Engineer: The target is a PaaI family thioesterase from Chryseobacterium.

Target sequence: MKIPKMDLMTRKAGMFNGAMIASLVDVSSGYAAVSHYEEDCYVVTVELKVNYLRPAIGDALVSKSYVIKGGAKISVIRTEIYTVDEYNISESHVATSLVTMMKIK

Starting binder: QDFSSFFFRVLARARRRPKRRGGSSEAEFLALFAAPLRRVFDRMAKDRKKRRKKKKKKSKDEPGEVILVLYPKDDRLYLEDNDGKRYELELQ

Computed backbone of the complex, before any changes:
């Protein structure tokens, strides 16, 4: 994959918006929840809390989601967000979150 | 607000299209990214279901961690899963 050349020294260039991060948290956590249940189901977000830890500067966002507890209806997921610089294969931990999902069918 | 040149181009592209009026710039930004992300999620969930039925049972090689990568390429935005399957976000 060829990555566009970016000058990360320009402070505001290459910064992911916090709303983008929250959206990725929501989708990633939902996918983890449905994957946990092993079959076709619908989940909705009951609660989502995101703590932004560092400026989100980089070439891509990486989410890592873990199902902490999957009950019959309620799942609790931890989702961590990183930015990566694909030129250097480095990571910055930019957000941590706790998400509650509910299975509705 | 200062965005990367890629995300600036993406937002500028989205603004070229005639759209009905909708709220603040923050709400407009969320609609530009949240809805496409939700659509990709829906496709990912369907594809996971198909893979499980076709492959029968790949018992027990799910680690419990889901990894997704959101990245730009060639003026498009992509979401990629653990298996390397890539989904394009349809931004206008």
């Amino acid at each position: 994959m060829k990555i566009p050349k970016m000058d990360l020294m320009t402070r505001k260039a290459g910064m992911f918006n916090g709303a983008m991060i929250a959206s990725l948290v929501d989708v990633s956590s939902g996918y983890a929840a449905v994957s946990h249940y092993e079959e076709d189901c619908y989940v909705v977000t009951v609660e989502l809390k995101v703590n932004y830890l560092r400026p989100a500067i980089g070439d891509a966002l990486v989410s890592k989601s873990y199902v902490i507890k999957g009950g019959a209806k309620i799942s609790v997921i931890r989702t961590e967000i990183y930015t990566v610089d694909e030129y250097n294969i480095s990571e910055s931990h930019v957000a941590t979150s706790l998400v509650t999902m509910m299975k509705i069918k | 607000q200062d965005f990367s040149s890629f995300f600036f181009r993406v937002l500028a592209r989205a603004r070229r299209r005639p759209k009905r009026r909708g709220g603040s710039s923050e709400a407009e930004f969320l609609a530009l990214f949240a809805a496409p992300l939700r659509r990709v999620f829906d496709r990912m969930a369907k594809d996971r279901k198909k893979r499980r039925k076709k492959k029968k049972k790949k018992s027990k090689d799910e680690p419990g961690e889901v990894i997704l990568v959101l990245y730009p390429k060639d003026d498009r935005l992509y979401l990629e899963d653990n298996d390397g399957k890539r989904y394009e976000l349809e931004l206008q």

Analyst: Every structure and every change in binding here comes from prediction, not measurement.

Engineer: The first round changes the binder's Asp2 to Asn in the opening loop and Phe8 to Gln in helix 1. What happens?

Analyst: The design ranks better and becomes the current lead. Asp2 rested against target Lys12, whereas Asn2 grazes target Asp59. Phe8 had no lasting contact, and Gln8 just brushes target Met9. The binder shifts, and its Phe29 leaves target Ala19. These faint contacts don't explain the gain.

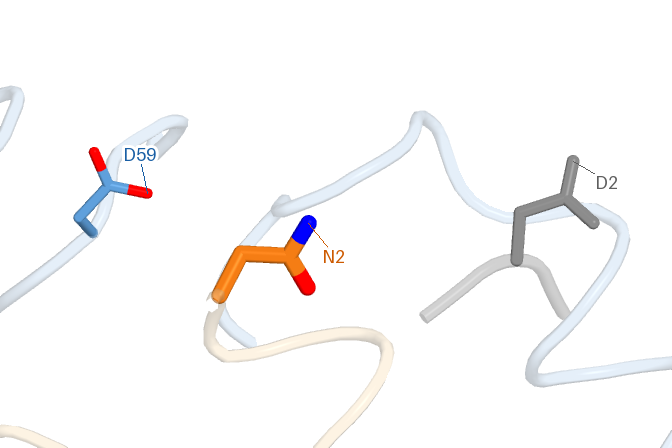
Asp2 to Asn near target Asp59, with the old binder overlaid on the new pose, the old side chain gray, the new one orange and the target blue. Only one of the repeated predictions is pictured each time, with dashes for its possible hydrogen bonds; the text goes by what most predictions agree on, which may be fewer bonds.

Engineer: What about Phe33 to Tyr and Arg38 to Gln, both in helix 2?

Analyst: That ranks worse, so neither is kept. Phe33 lay against target Met20 and Ser23. In a shifted pose, Tyr33 keeps Met20, trades Ser23 for target Leu8 and Met9, and hydrogen-bonds to the backbone of target Lys5. Position 38 stays unengaged. The site may prefer the smaller, nonpolar ring.

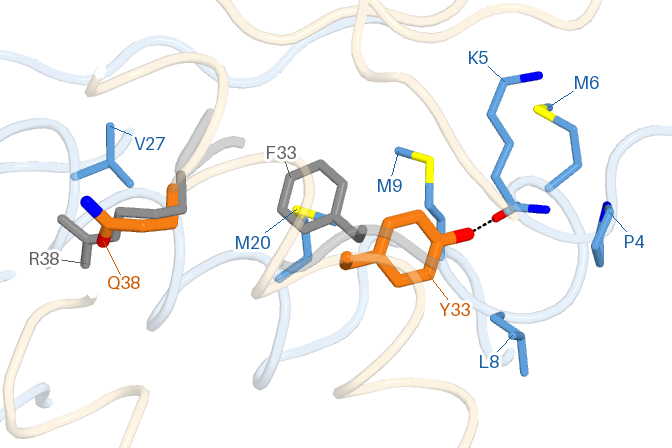
Phe33 to Tyr and Arg38 to Gln, with target residues including Lys5, Leu8, Met9 and Met20.

Engineer: And Arg38 to His and Lys49 to Phe in helix 2, with Glu65 to His in the loop before strand 1?

Analyst: The set is computed to be strongly unfavorable and is dropped. Position 49 loses its salt bridge to target Asp40. His65 still touches target Tyr66 but lacks glutamate's hydrogen bond to it and its contact with target Lys64. Position 38 remains idle. As the pose moves, binder Gly64 gains a backbone bond to target Val67, while binder Arg52 loses its bonds to the backbone of target Tyr37 and Glu38. The polar losses may add up, but no single mutation can be blamed.

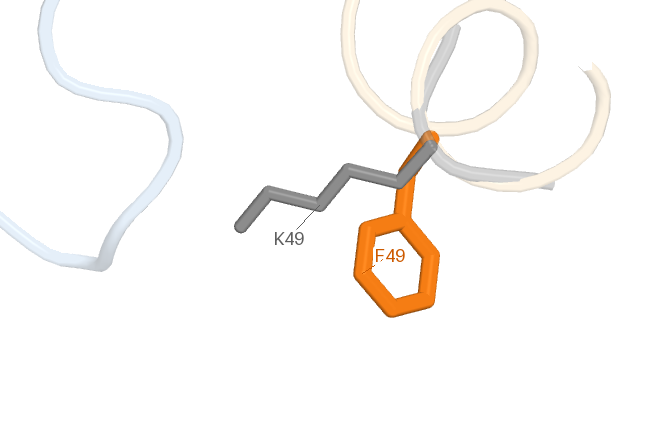
Lys49 to Phe, with the old binder overlaid on the new pose.

Engineer: How do Phe3 to Leu in the opening loop, Pro36 to Ala in helix 2 and Val69 to Lys in strand 1 fare?

Analyst: They are predicted to be advantageous, and all enter the current lead. Leu3 gives up phenylalanine's contacts with target Phe16 and Met20. Lys69 keeps valine's contact with target Val62 and also reaches Ala60. Neither residue at 36 engages the target, though removing proline may steady the helix. The credit can't be divided.

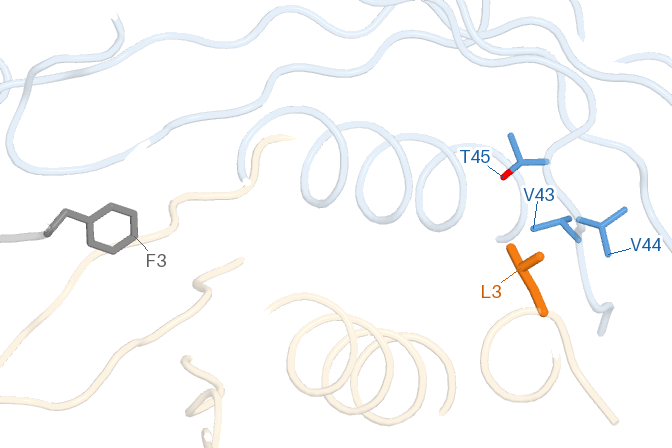
Phe3 to Leu near target Val43, Val44 and Thr45, with the old binder overlaid on the new pose.

Engineer: What of Leu30 to Gln in helix 2 and Leu70 to His in strand 1?

Analyst: The pair ranks far worse and is discarded. Leu30 touched target Ala19, while Leu70 lay against target Leu61 and paired with its backbone. The variant has no reliable placement, so its contacts are unknown. Polar side chains plausibly suit these nonpolar spots poorly.

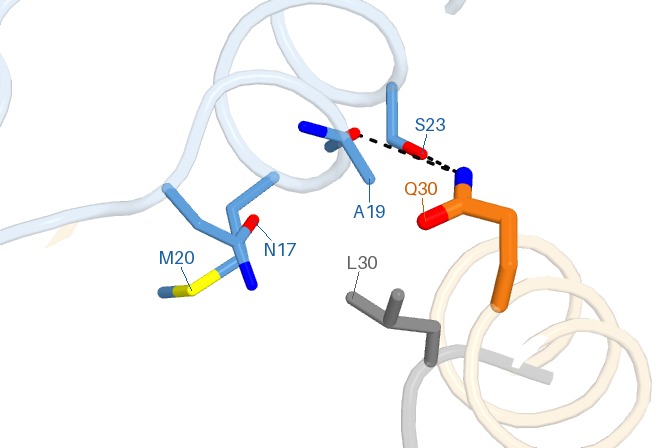
Leu30 to Gln, with target Asn17, Ala19, Met20 and Ser23.

Engineer: Suppose we take Leu3 to Tyr, Leu37 to Ile in helix 2 and Leu79 to Lys in strand 2?

Analyst: That is predicted to be very damaging, and the current lead stands. Leu3 had no stable partner, Leu37 sat against target Ser23 and Val27, and Leu79 skimmed target Leu24. No trustworthy complex emerges. An altered shape at 37 or a charge at 79 might disrupt the hydrophobic fit.

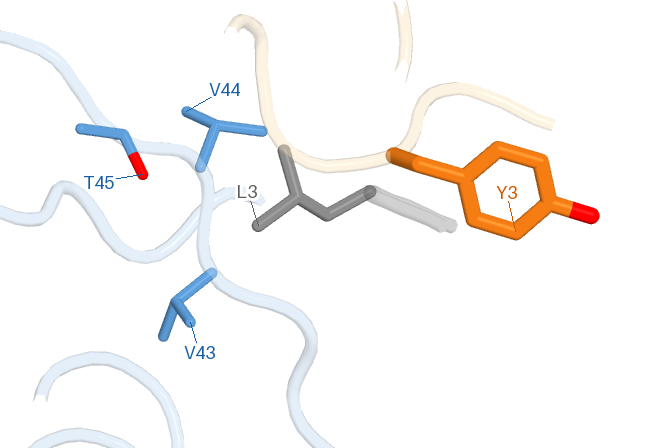
Leu3 to Tyr, with target Val43, Val44 and Thr45.

Engineer: What about the loop mutations Gln1 to Tyr, Leu3 to Ile and Glu65 to Gln?

Analyst: They rank about the same and aren't adopted. Positions 1 and 3 hold no contact before or after. Glu65 only grazed target Lys64 and Ser65, whereas Gln65 touches and hydrogen-bonds to target Tyr66. The pose shifts and binder Lys69 bonds to target Asn88, without net benefit.

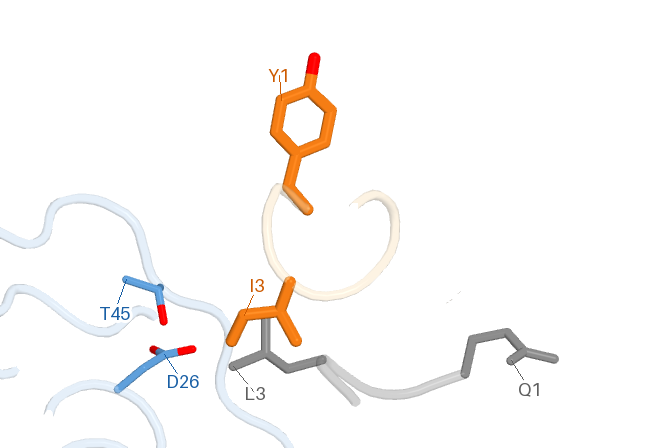
Leu3 to Ile and Gln1 to Tyr near target Asp26 and Thr45, with the old binder overlaid on the new pose.

Engineer: And Phe29 to Tyr in helix 2, with Ile67 to Val in strand 1?

Analyst: The pair is computed to be neutral, so the current lead stays. Tyr29 loses phenylalanine's contact with target Met20, while the shorter Val67 still reaches target Lys64. Binder Leu3 and Ser4 pick up target Phe16 and Gly14 respectively, perhaps compensating.

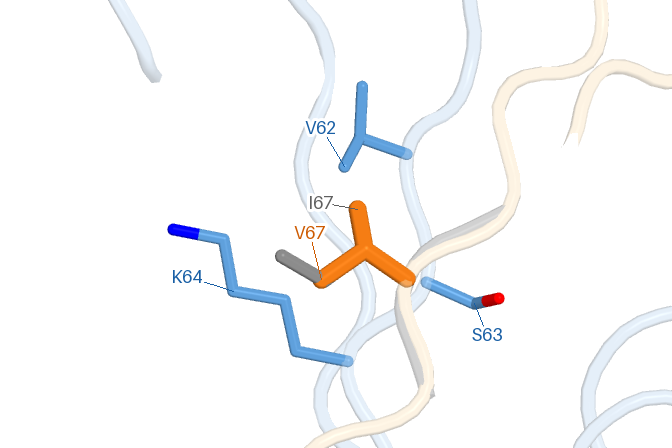
Ile67 to Val, with target Val62, Ser63 and Lys64.

Engineer: What if we revert Asn2 to Asp and Leu3 to Phe, and add Gly64 to Asn in the loop before strand 1?

Analyst: The ranking hardly moves, and nothing carries forward. Positions 2 and 3, previously free, both meet target Asp59, and Phe3 regains target Phe16 and Met20. Repulsion between the two aspartates may offset that burial. Position 64 still only skims the target. Binder Lys69 bonds to target Asn88, but binder Lys49 loses its salt bridge.

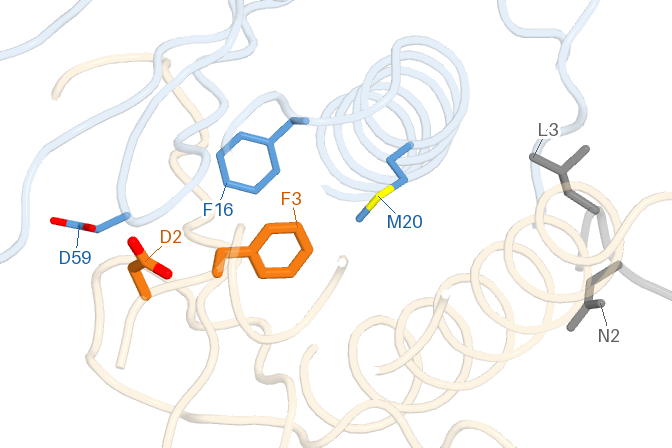
Leu3 to Phe and Asn2 to Asp near target Phe16, Met20 and Asp59, with the old binder overlaid on the new pose.

Engineer: How about Leu37 to Lys and Lys69 to Asp?

Analyst: This variant is predicted to bind far more weakly and is set aside. Leu37 covered target Ser23 and Val27, and Lys69 lay along target Ala60 and Val62. With no dependable pose, I can only infer that lysine fits leucine's site poorly, and Asp69 may contribute too.

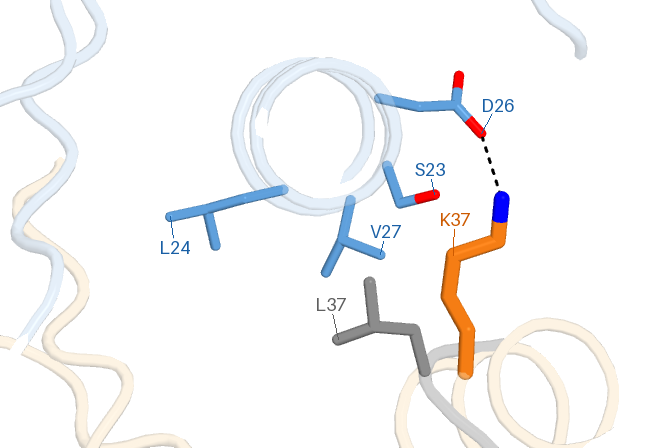
Leu37 to Lys, with target Ser23, Leu24, Asp26 and Val27.

Engineer: What comes of Ser59 to Lys in the loop after helix 2 and Tyr71 to Phe in strand 1?

Analyst: They are predicted to be tolerated, without gain, and aren't kept. Lys59 loses serine's slight touch on target Glu38, and Phe71 meets target Ala60 more lightly than tyrosine did. Binder Lys69 bonds to target Asn88 while binder Phe29 leaves target Met20. The hydroxyl at 71 seems dispensable.

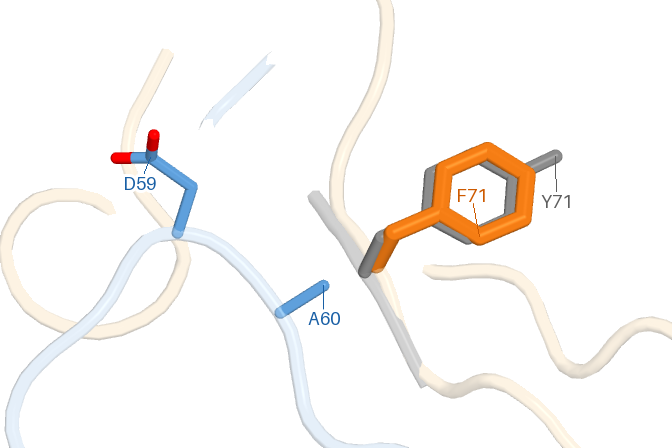
Tyr71 to Phe, with target Asp59 and Ala60.

Engineer: And Phe41 to Tyr in helix 2, with Lys69 to Glu?

Analyst: That ranks level with the current lead, which remains. Tyr41 keeps the ring's contacts with target Val27, Gly30 and Tyr31 but loses Val34. Glu69 touches target Ala60 and Val62 as lysine did. Negative charge thus seems acceptable at 69, which points toward Lys37 in the earlier pair, although aspartate is shorter and suits strands less well.

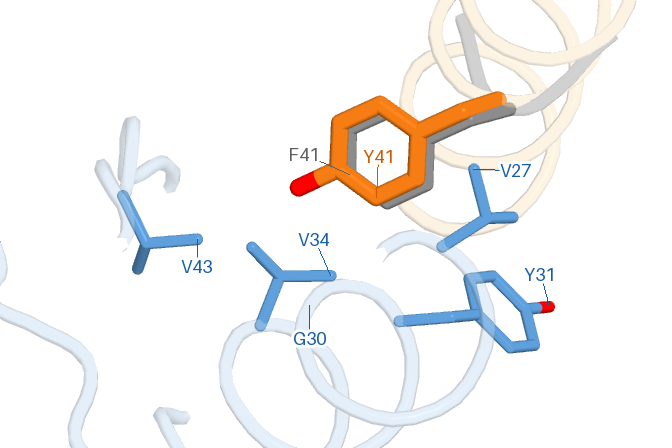
Phe41 to Tyr, with target Val27, Gly30, Tyr31, Val34 and Val43.

Engineer: What about Leu3 to Val, Arg38 to Glu and Lys69 to Trp?

Analyst: The computed effect is neutral, and none is retained. Positions 3 and 38 stay unengaged, and Trp69 keeps target Val62 but not Ala60. The binder shifts, bringing its Glu65 against target Lys64 and into a hydrogen bond with Tyr66. Position 69 appears to accept bulk too.

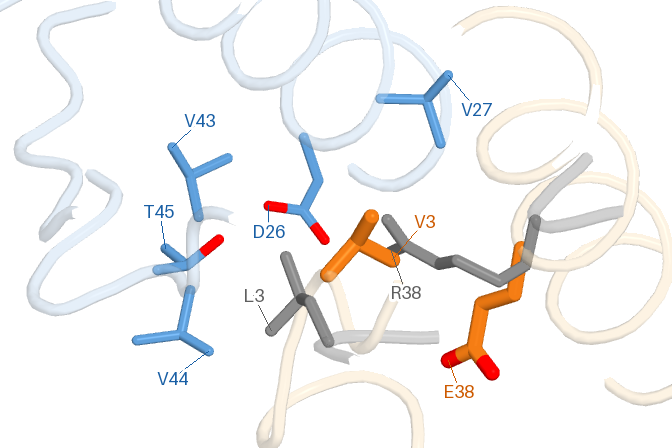
Leu3 to Val and Arg38 to Glu, with target Asp26, Val27, Val43, Val44 and Thr45.

Engineer: How do Phe7 to Met in helix 1 and Ala45 to Ile in helix 2 fare?

Analyst: The design is predicted to bind more tightly and becomes the current lead. Phe7 had no persistent contact in the previous lead, whereas flexible Met7 settles against target Phe16 and Met20. Ala45 scarcely reached target Tyr31, while Ile45 meets Tyr31, Val34 and Tyr42. Target Tyr42 also gains contact with binder Phe41 and a hydrogen bond from binder Asp42, though binder Lys49 loses its salt bridge. Better filling of nonpolar surface is the likely reason, through either mutation or both.

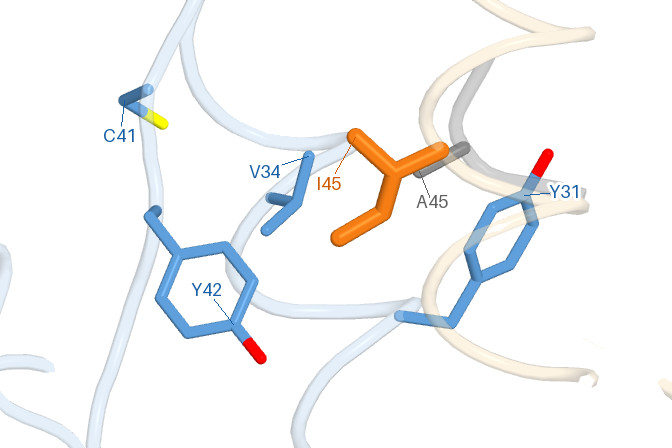
Ala45 to Ile, with target Tyr31, Val34, Cys41 and Tyr42.

Engineer: And Phe33 to Trp with Tyr71 to Ile?

Analyst: They are computed to be unfavorable and are dropped. Trp33 keeps target Met20 and bonds to its backbone, but loses Ser23. Ile71 lets go of target Ala60, as does binder Lys69, and binder Leu37 leaves target Val27. As with tyrosine, a larger ring at 33 may spoil the fit, though Ile71 could share the blame.

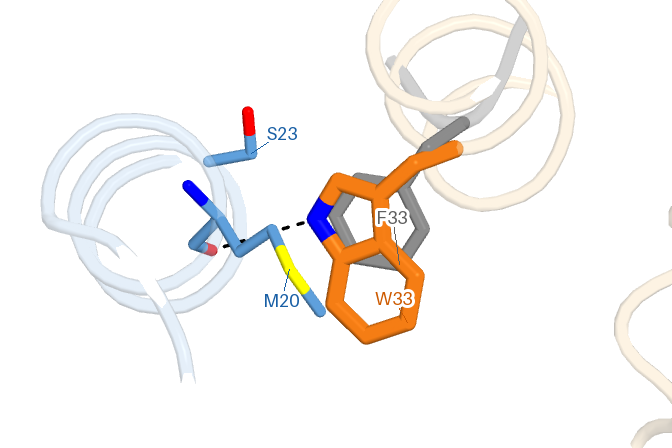
Phe33 to Trp, with target Met20 and Ser23.

Engineer: What happens with Arg48 to Phe and Lys49 to Phe in helix 2?

Analyst: The design ranks about the same, leaving the current lead in place. Phe48 keeps target Tyr31, Val34 and Ser35 but loses arginine's bonds to the backbone of Ser35 and Tyr37. Phe49 extends from target Asp40 to Val34, Cys41 and Tyr42. Binder Arg52 gains bonds to the target backbone, while binder Phe41 and Asp42 lose target Tyr42. Gains and losses may cancel, and Phe49 is evidently not always harmful.

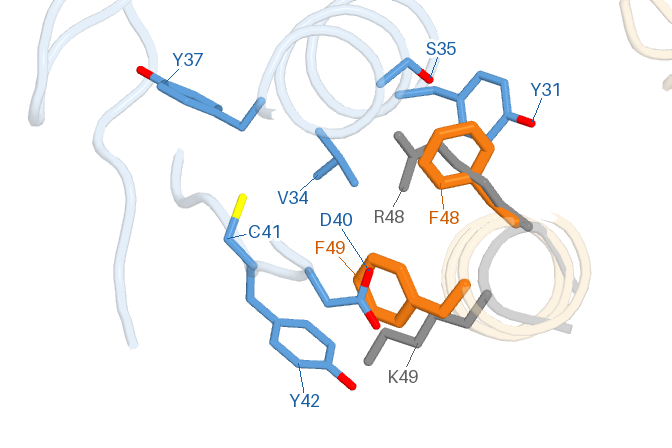
Arg48 to Phe and Lys49 to Phe, with target residues including Tyr31, Val34, Ser35, Asp40 and Tyr42.

Engineer: Which design is best overall?

Analyst: The one from round fourteen, which ranks far better than the start and has a confidently predicted interface. It carries Asp2 to Asn, Phe3 to Leu, Phe7 to Met, Phe8 to Gln, Pro36 to Ala, Ala45 to Ile and Val69 to Lys.

Its sequence: QNLSSFMQRVLARARRRPKRRGGSSEAEFLALFAAALRRVFDRMIKDRKKRRKKKKKKSKDEPGEVILKLYPKDDRLYLEDNDGKRYELELQ

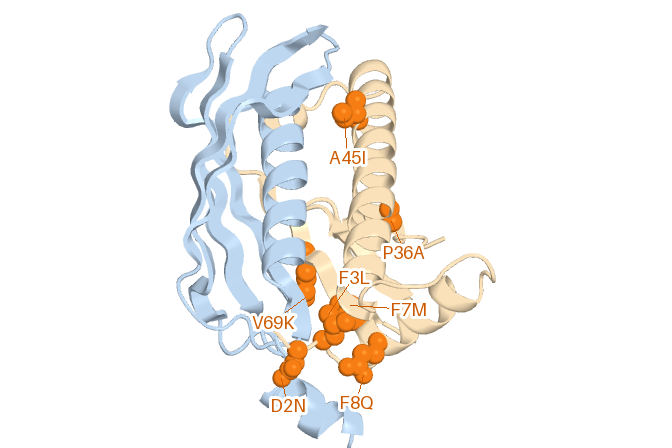
The final complex, with the target pale blue, the binder pale orange and side chains that differ from the start as orange spheres.

Engineer: So what does this target want from a binder?

Analyst: The predictions favor a hydrophobic face along the target helix from Ala19 to Val34. The binder supplies leucines at 30 and 37, phenylalanine at 33, an aromatic ring at 41, and the jointly introduced Met7 and Ile45. Alongside, binder Val66, Leu68 and Leu70 pair backbones with target Ser65, Ser63 and Leu61 while adding nonpolar contact. At the rim, binder Arg48, Lys49 and Arg52 meet the target from Ser35 to Asp40, though phenylalanines at 48 and 49 together rank similarly. Binder positions 3 and 69 accept varied side chains.

The predictions argue against polar replacements for the leucines at 30, 37 and 70, against larger rings at 33, and possibly even against isoleucine at 37, although none of these appears as a lone mutation. They favor filling nonpolar space while preserving the existing fit, since an extra hydrogen bond often brings no predicted gain.